Side-chain swaps in a minibinder against a mycobacterial SnoaL-like protein

The starting design is an 89-residue helical minibinder, modelled with its fourth helix lying against a SnoaL-like domain-containing protein from an unclassified Mycobacterium.

Target: MDLDLVMSTLTEDPRYIAWGAPADMSPVGRQAVRSFYEDTIVKGGQWYLELDMDRIVVDDDTIVTEGVLRSLYYGADAASRGFPVDDQDGFYLLTLRMLVVWPFNADGFIRGEETYSAITTPDFLTKIAASEVPQKFRDFVGAR

Starting design: MEKIEEILDLLENDDDIEEIIKAAAELIESAESPEDLEKLLKVRAQLIKVLGKMGDPEAMIYAAAIIRLARNIRKLEKKVEEEEEEEEE

Here is the predicted structure of the unmutated complex.
């Protein structure tokens, strides 16, 4: 992942809002957003697998996506995020319904990200066997 | 070689995000006629497909490209509408 390229899509003062989530999921400002991605993606603990998209809306200054987010977690990291895990050394698949709003400024830079997520099934967090986890993710978790 | 075909190949391989963004930007800058509108719509549809399969945060790069395409498509659609109104006079 090229984090510098990701950061180049943002305005000078981006604002993230994860509605209904802890405040540290809602960084404000370029430094806070960069630290957010470094802490959650680069340093490990979570790996977004896919957004299985049901719909996308593209307007002149806004993009909205809605679908099912699937993400991998190491158990200890999931626990630190408040998820109910029974094995901190295990691996878990998180499944959420997620709507993401990206607003843009006049020059085409992203002003931030607003997310709405919901638990829509009782099996939203499922322990999975280590053999089913990509080796790259296991190596990434082990190298921290 | 046709630029749209090159862009579609890059998008399907998903190997070099910077090159994909550069190619899309070049297509946007060179598009100026109704014939280019169909090409822009094709590229936008493919970028939307790629965005729908991406994990955060890389999806942001494709979202930024898609918004720029959408704005240029709107400009070309307005040009077509203005030309059609002038012909009806």
């Amino acid at each position: 992942m090229d984090l510098d390229l990701v950061m180049s899509t943002l305005t000078e003062d981006p604002r993230y809002i994860a509605w209904g989530a802890p405040a540290d999921m809602s960084p404000v400002g370029r430094q806070a957003v960069r630290s957010f991605y470094e802490d959650t993606i680069v340093k490990g603990g979570q790996w977004y697998l896919e957004l299985d998209m049901d719909r996308i809306v593209v307007d002149d200054d806004t993009i909205v996506t809605e679908g099912v987010l699937r993400s991998l977690y190491y158990g200890a990291d999931a626990a630190s995020r408040g998820f109910p895990v029974d094995d901190q050394d295990g691996f878990y698949l998180l499944t959420l319904r997620m709507l993401v709003v990206w607003p843009f400024n006049a020059d085409g830079f992203i002003r931030g990200e607003e997310t709405y997520s919901a638990i829509t099934t009782p099996d939203f967090l499922t322990k999975i066997a280590a053999s089913e986890v990509p080796q790259k993710f296991r190596d990434f978790v082990g190298a921290r | 070689m046709e630029k749209i075909e090159e862009i579609l190949d890059l998008l399907e391989n998903d190997d070099d995000i910077e090159e994909i963004i550069k190619a899309a930007a070049e297509l946007i800058e060179s598009a100026e006629s109704p014939e280019d509108l169909e090409k822009l719509l094709k590229v936008r549809a493919q970028l939307i497909k790629v965005l729908g399969k991406m994990g955060d945060p890389e999806a942001m790069i494709y979202a930024a490209a898609i918004i720029r395409l959408a704005r240029n498509i709107r400009k070309l659609e307005k040009k077509v509408e203005e030309e059609e109104e002038e012909e009806e006079e």

Binder P57, M60, I61 and A64 meet the target's first helix, while binder I48, L51, A63, I66 and I67 rest on its strands. Farther along, binder R71 and R74 reach the loops around target D60. All structures and binding outcomes here are computed, not measured. Each mutant is built on the best design so far, and every swap is in the binder.

The L51->Y/R74->L mutant is predicted to bind far worse than the starting design. Binder L51 originally packs against target I56 and W102, and R74 forms salt bridges with target D59 and D60. The mutant cannot be placed reliably, so crowding by tyrosine and loss of charge are only possible explanations.

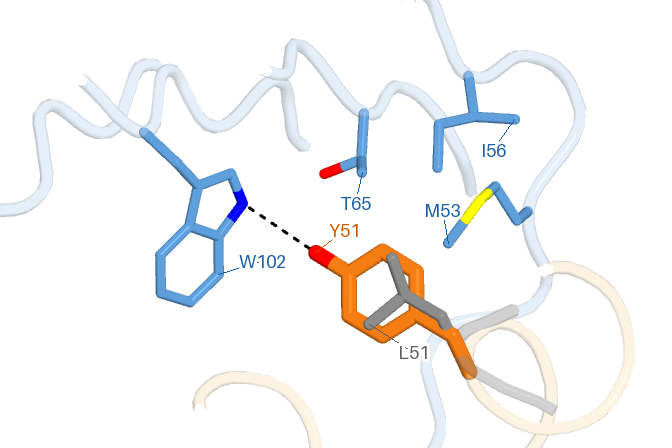
L51->Y beside target M53, I56, T65 and W102, with the old side chain gray, the new one orange and the target blue. These views use one predicted model apiece and draw its polar contacts as dashes; the text counts only contacts that most of the models share.

Introducing I48->T/I61->T produces a predicted loss in binding. Binder T48 still touches target I56, while T61 keeps target L5 but trades V6 for T9. Threonine is smaller and more polar than isoleucine and probably suits these greasy surfaces less well, though either swap could be responsible.

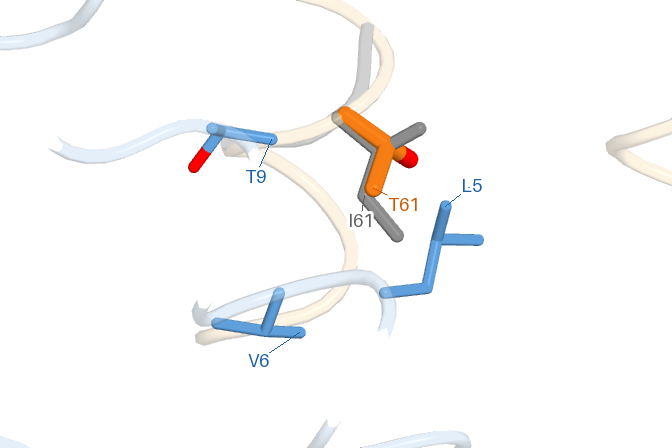
I61->T with target L5, V6 and T9.

E18->F/P57->W performs worse in the model than the best design so far. It removes a like-charge pairing between binder E18 and target D2, but also replaces the proline nestled among target M1, V6, Y37 and I41. No dependable pose emerges; tryptophan may be too large there.

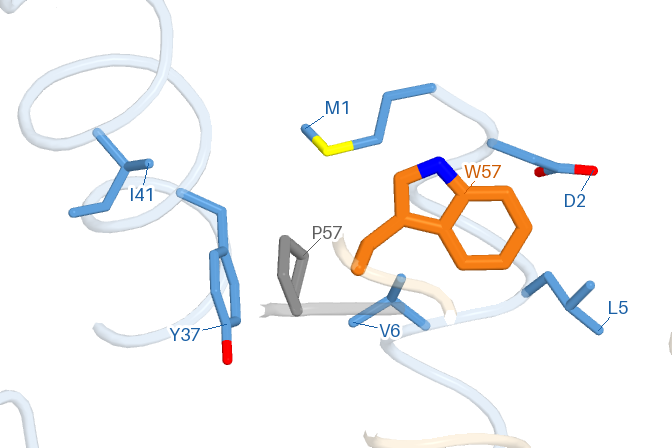
P57->W with target M1, V6, Y37 and I41.

For G52->L/A63->L, expected affinity is about unchanged. Binder L52 packs on target M53, which glycine only grazed, and L63 adds target I63 to its contact with W102. Binder L51 meanwhile loses target I56, so gains and losses may cancel.

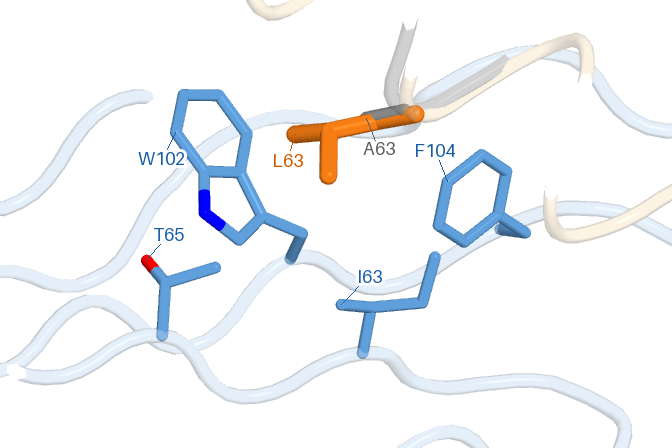
A63->L with target I63, W102 and F104.

G52->K is predicted to leave binding much the same. The lysine lies against target M53 and I56, but the added contact brings no clear benefit.

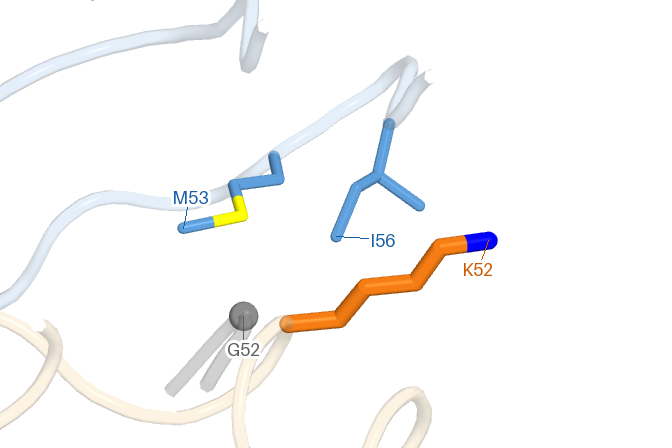
G52->K with target M53 and I56.

The modelled binding of A64->G/I67->L is judged worse. Binder L67 keeps isoleucine's partners, target D60, D61, I63 and F104, whereas G64 loses alanine's contact with target T9. Glycine also tends to destabilize helices, making it a plausible but unproven culprit.

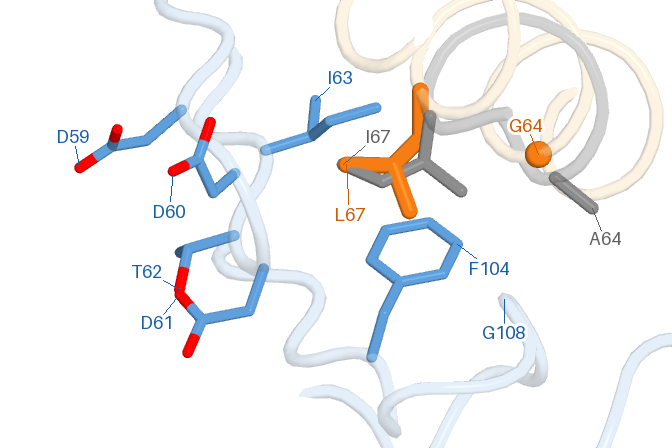
A64->G/I67->L with target D60, D61, I63 and F104.

On its own, P57->Y brings a predicted loss in binding, and its pose is uncertain. Proline sits comfortably at the start of a helix, and its compact ring may fit between target V6 and Y37 better than an aromatic one.

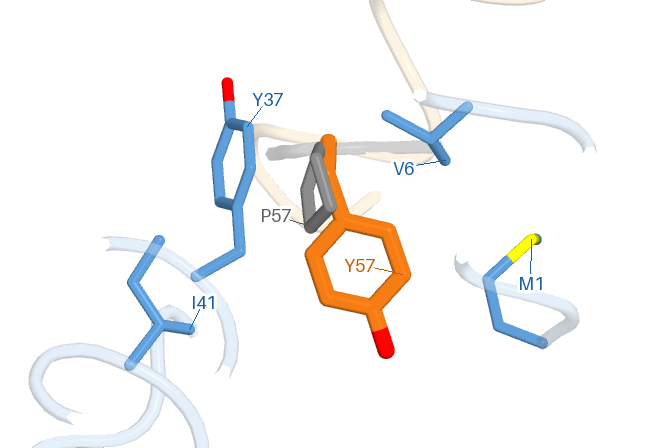
P57->Y with target M1, V6, Y37 and I41.

E58->V/I67->F performs on par with the best design so far in the model. Binder F67 keeps the old contacts and reaches target G108, but V58 no longer touches target M1, and binder R71 loses its hydrogen bond to the target D60 backbone. There seems to be room for a ring at 67, without net gain in this pairing.

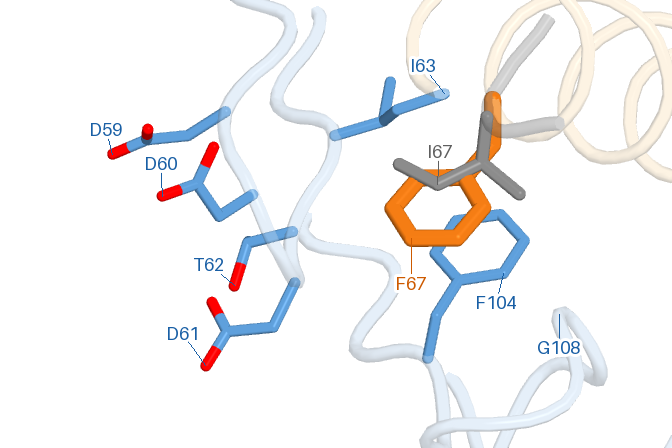
I67->F with target D60, I63, F104 and G108.

Expected affinity falls sharply with I67->L/R74->Y, and no reliable pose is found. Binder L67 appeared earlier in a milder loss, whereas both mutants lacking R74 fare very badly. This suggests that its salt bridges to target D59 and D60 matter, although R74 is never changed alone.

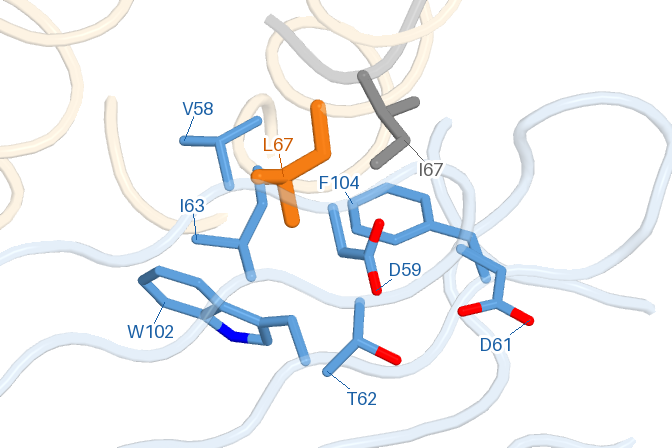
I67->L, laid onto the earlier design's pose, with target D61, I63 and F104.

M54->A is predicted to strengthen binding greatly, and it becomes the best design so far. Binder M54 only brushes target L51, and alanine only brushes target E50 and L51, so the contacts do not explain the gain. Perhaps shedding a long, flexible side chain lets the binder settle better.

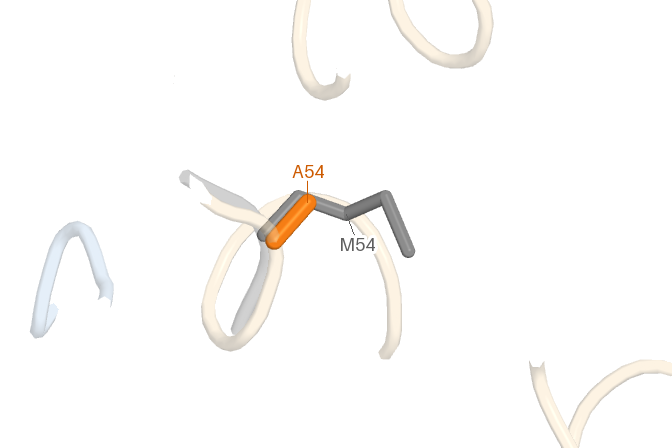
M54->A, with no target residue close enough to be drawn.

The modelled binding of E6->K/A70->H is judged better, and both swaps are kept. Binder position 6 makes no lasting target contact with either residue. At 70, alanine hardly reached target V58, while histidine packs against it and hydrogen bonds to target D60. That makes histidine the likelier contributor, though the swaps are not separated.

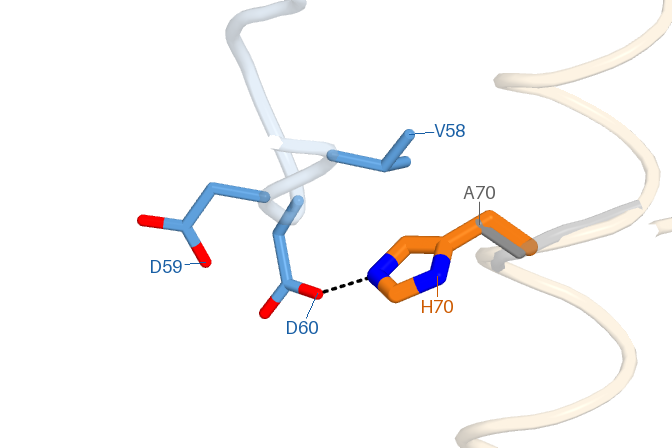
A70->H with target V58, D59 and D60.

Introducing R71->L produces a predicted loss in binding. Binder R71 hydrogen bonds to the backbone of target D60, N105 and A106, while leucine merely rests on D60. Exposed backbone carbonyls suit arginine's donors, and this single swap suggests that packing cannot replace them.

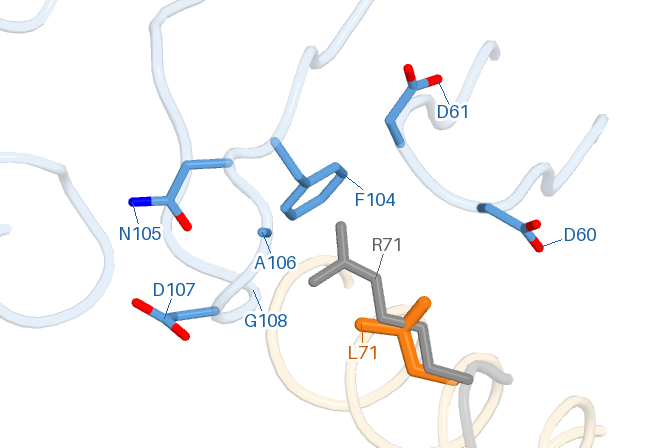
R71->L with target D60, N105 and A106.

A63->L/H70->M performs far worse in the model than the best design so far. Binder L63 again touches target I63 and W102, and M70 keeps target V58 but loses the hydrogen bond to D60. Since L63 was tolerated earlier, suspicion falls on losing histidine, although leucine may fit less well in this newer background.

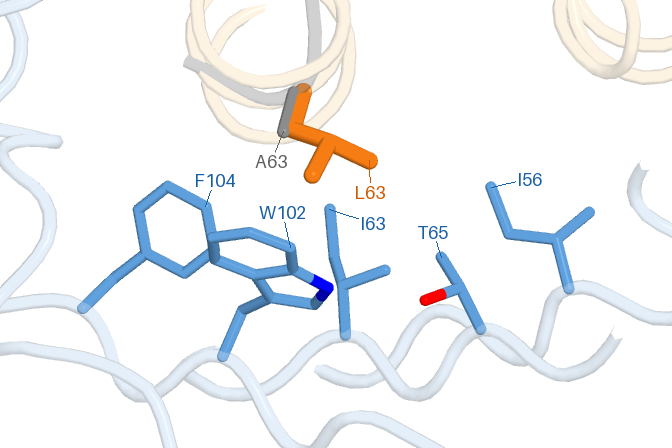
A63->L with target I63, W102 and F104.

Expected affinity declines with A54->Y/P57->Y. Binder Y54, like alanine, only skims target E50 and L51. Y57 keeps proline's contacts with target M1, V6 and Y37 and adds I41, yet the result agrees with the earlier losses for aromatics at 57. Touching more residues need not mean fitting better.

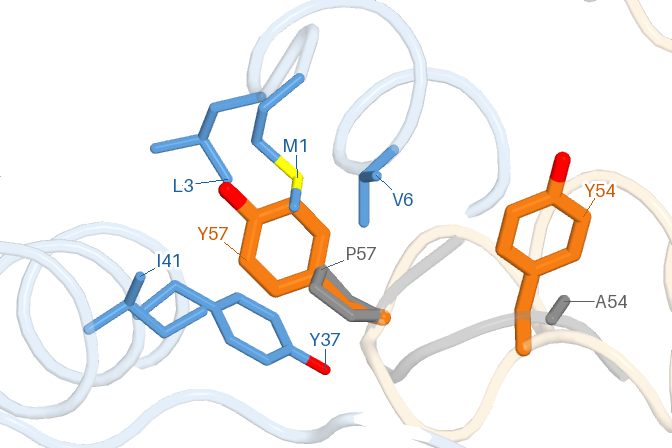
A54->Y/P57->Y with target M1, V6, Y37 and I41.

G52->R/G55->K is predicted to leave binding about the same. Binder R52 packs on target M53 and I56 and hydrogen bonds to the M53 backbone, while K55 only grazes target L49. Binder L51 gains contact with target I56 as binder I48 loses it, perhaps an even exchange.

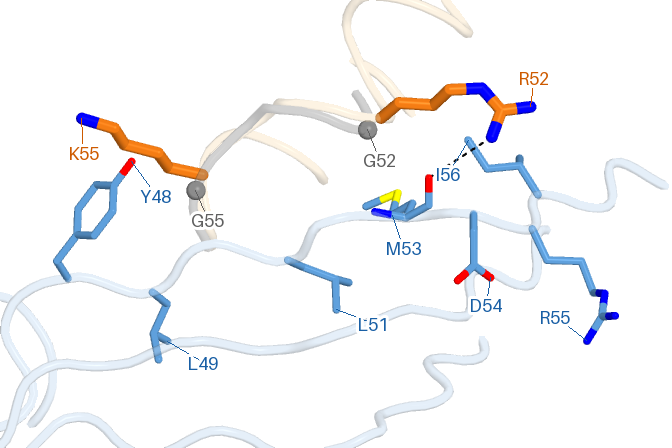
G52->R/G55->K with target L49, M53 and I56.

The modelled binding of G52->R alone is also judged equivalent. Arginine again covers target M53 and I56, now bonding to the backbone of target D54. With leucine, lysine and arginine all tolerated, binder position 52 appears permissive.

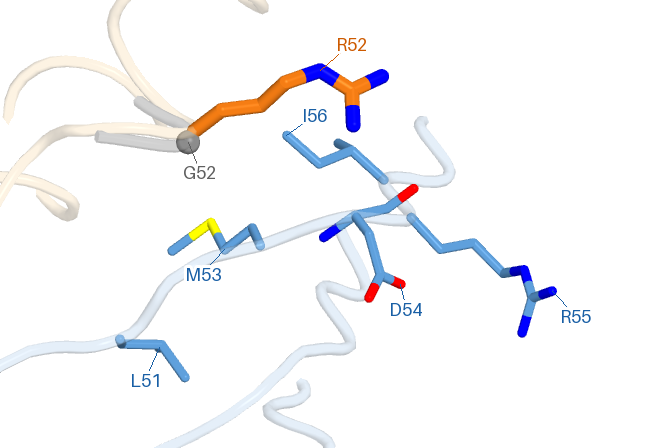
G52->R with target M53, D54 and I56.

Introducing M60->A/R68->A brings a predicted loss in binding. Binder M60 reaches in among target V6, L10, W102 and I110, a hydrophobic pocket that alanine scarcely enters. Binder R68 also gives up a hydrogen bond to the target G108 backbone, so the emptied pocket may be only part of the cost.

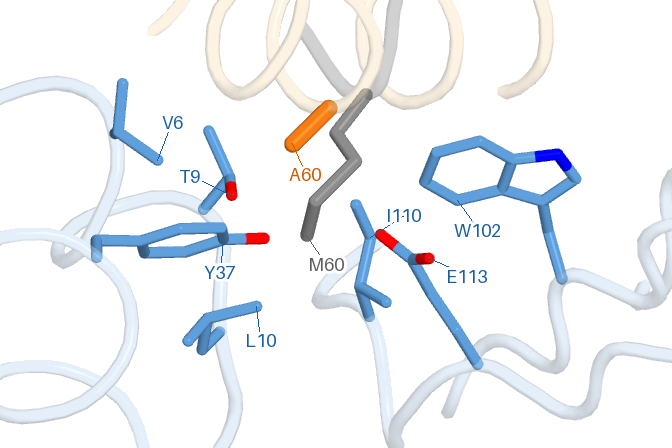
M60->A with target V6, L10, W102 and I110.

K42->E/L51->M performs better in the model than the best design so far, and both swaps are kept. Binder position 42 stays out of steady contact. In this background binder L51 only brushes the target, whereas M51 packs on target I56 and W102, possibly because its unbranched chain bends to fit. Binder I48 also gains target V58, and binder R68 bonds to the target D107 backbone. Neither swap is tested alone.

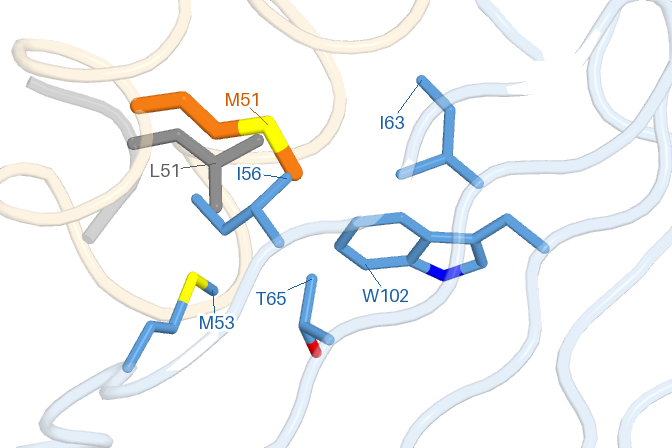
L51->M with target M53, I56 and W102.

The best design overall carries E6->K/K42->E/L51->M/M54->A/A70->H. It has a confidently modelled interface and is predicted to bind far better than the start.

Final design: MEKIEKILDLLENDDDIEEIIKAAAELIESAESPEDLEKLLEVRAQLIKVMGKAGDPEAMIYAAAIIRLHRNIRKLEKKVEEEEEEEEE

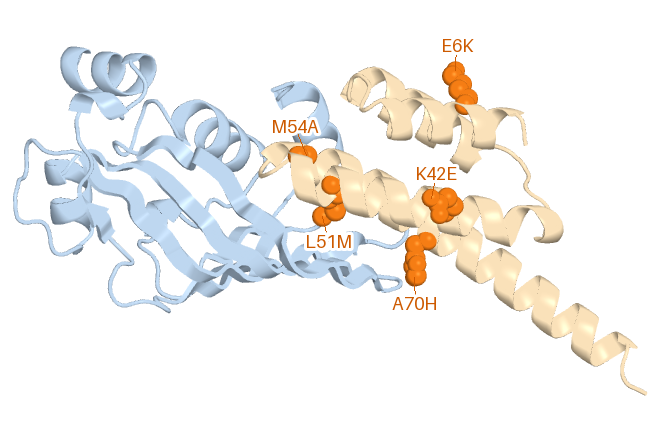
The final complex, with the target pale blue, the binder pale orange and the side chains that differ from the start as orange spheres.

The predictions favor a hydrophobic center with a polar edge. On the binder, that means compact P57 and nonpolar M60, I61 and A64 against the target's first helix, with M60 reaching W102 and I110. Hydrophobic I48, M51, I66 and I67 cover the strand surface formed by target I56, V58, I63, W102 and F104. Around the acidic loop at target D60, the models favor donors and positive charge: binder H70, R71 and R74. Alanine is preferred at binder 54, for reasons the contacts leave open, while larger residues at 52 offer no clear gain.

The predictions argue against aromatics at binder 57 and against replacing R71 with leucine. With less certainty, because those swaps come in pairs, they also discourage shrinking binder 60 or 64, threonine at 48 or 61, tyrosine at 51, and giving up H70 or R74.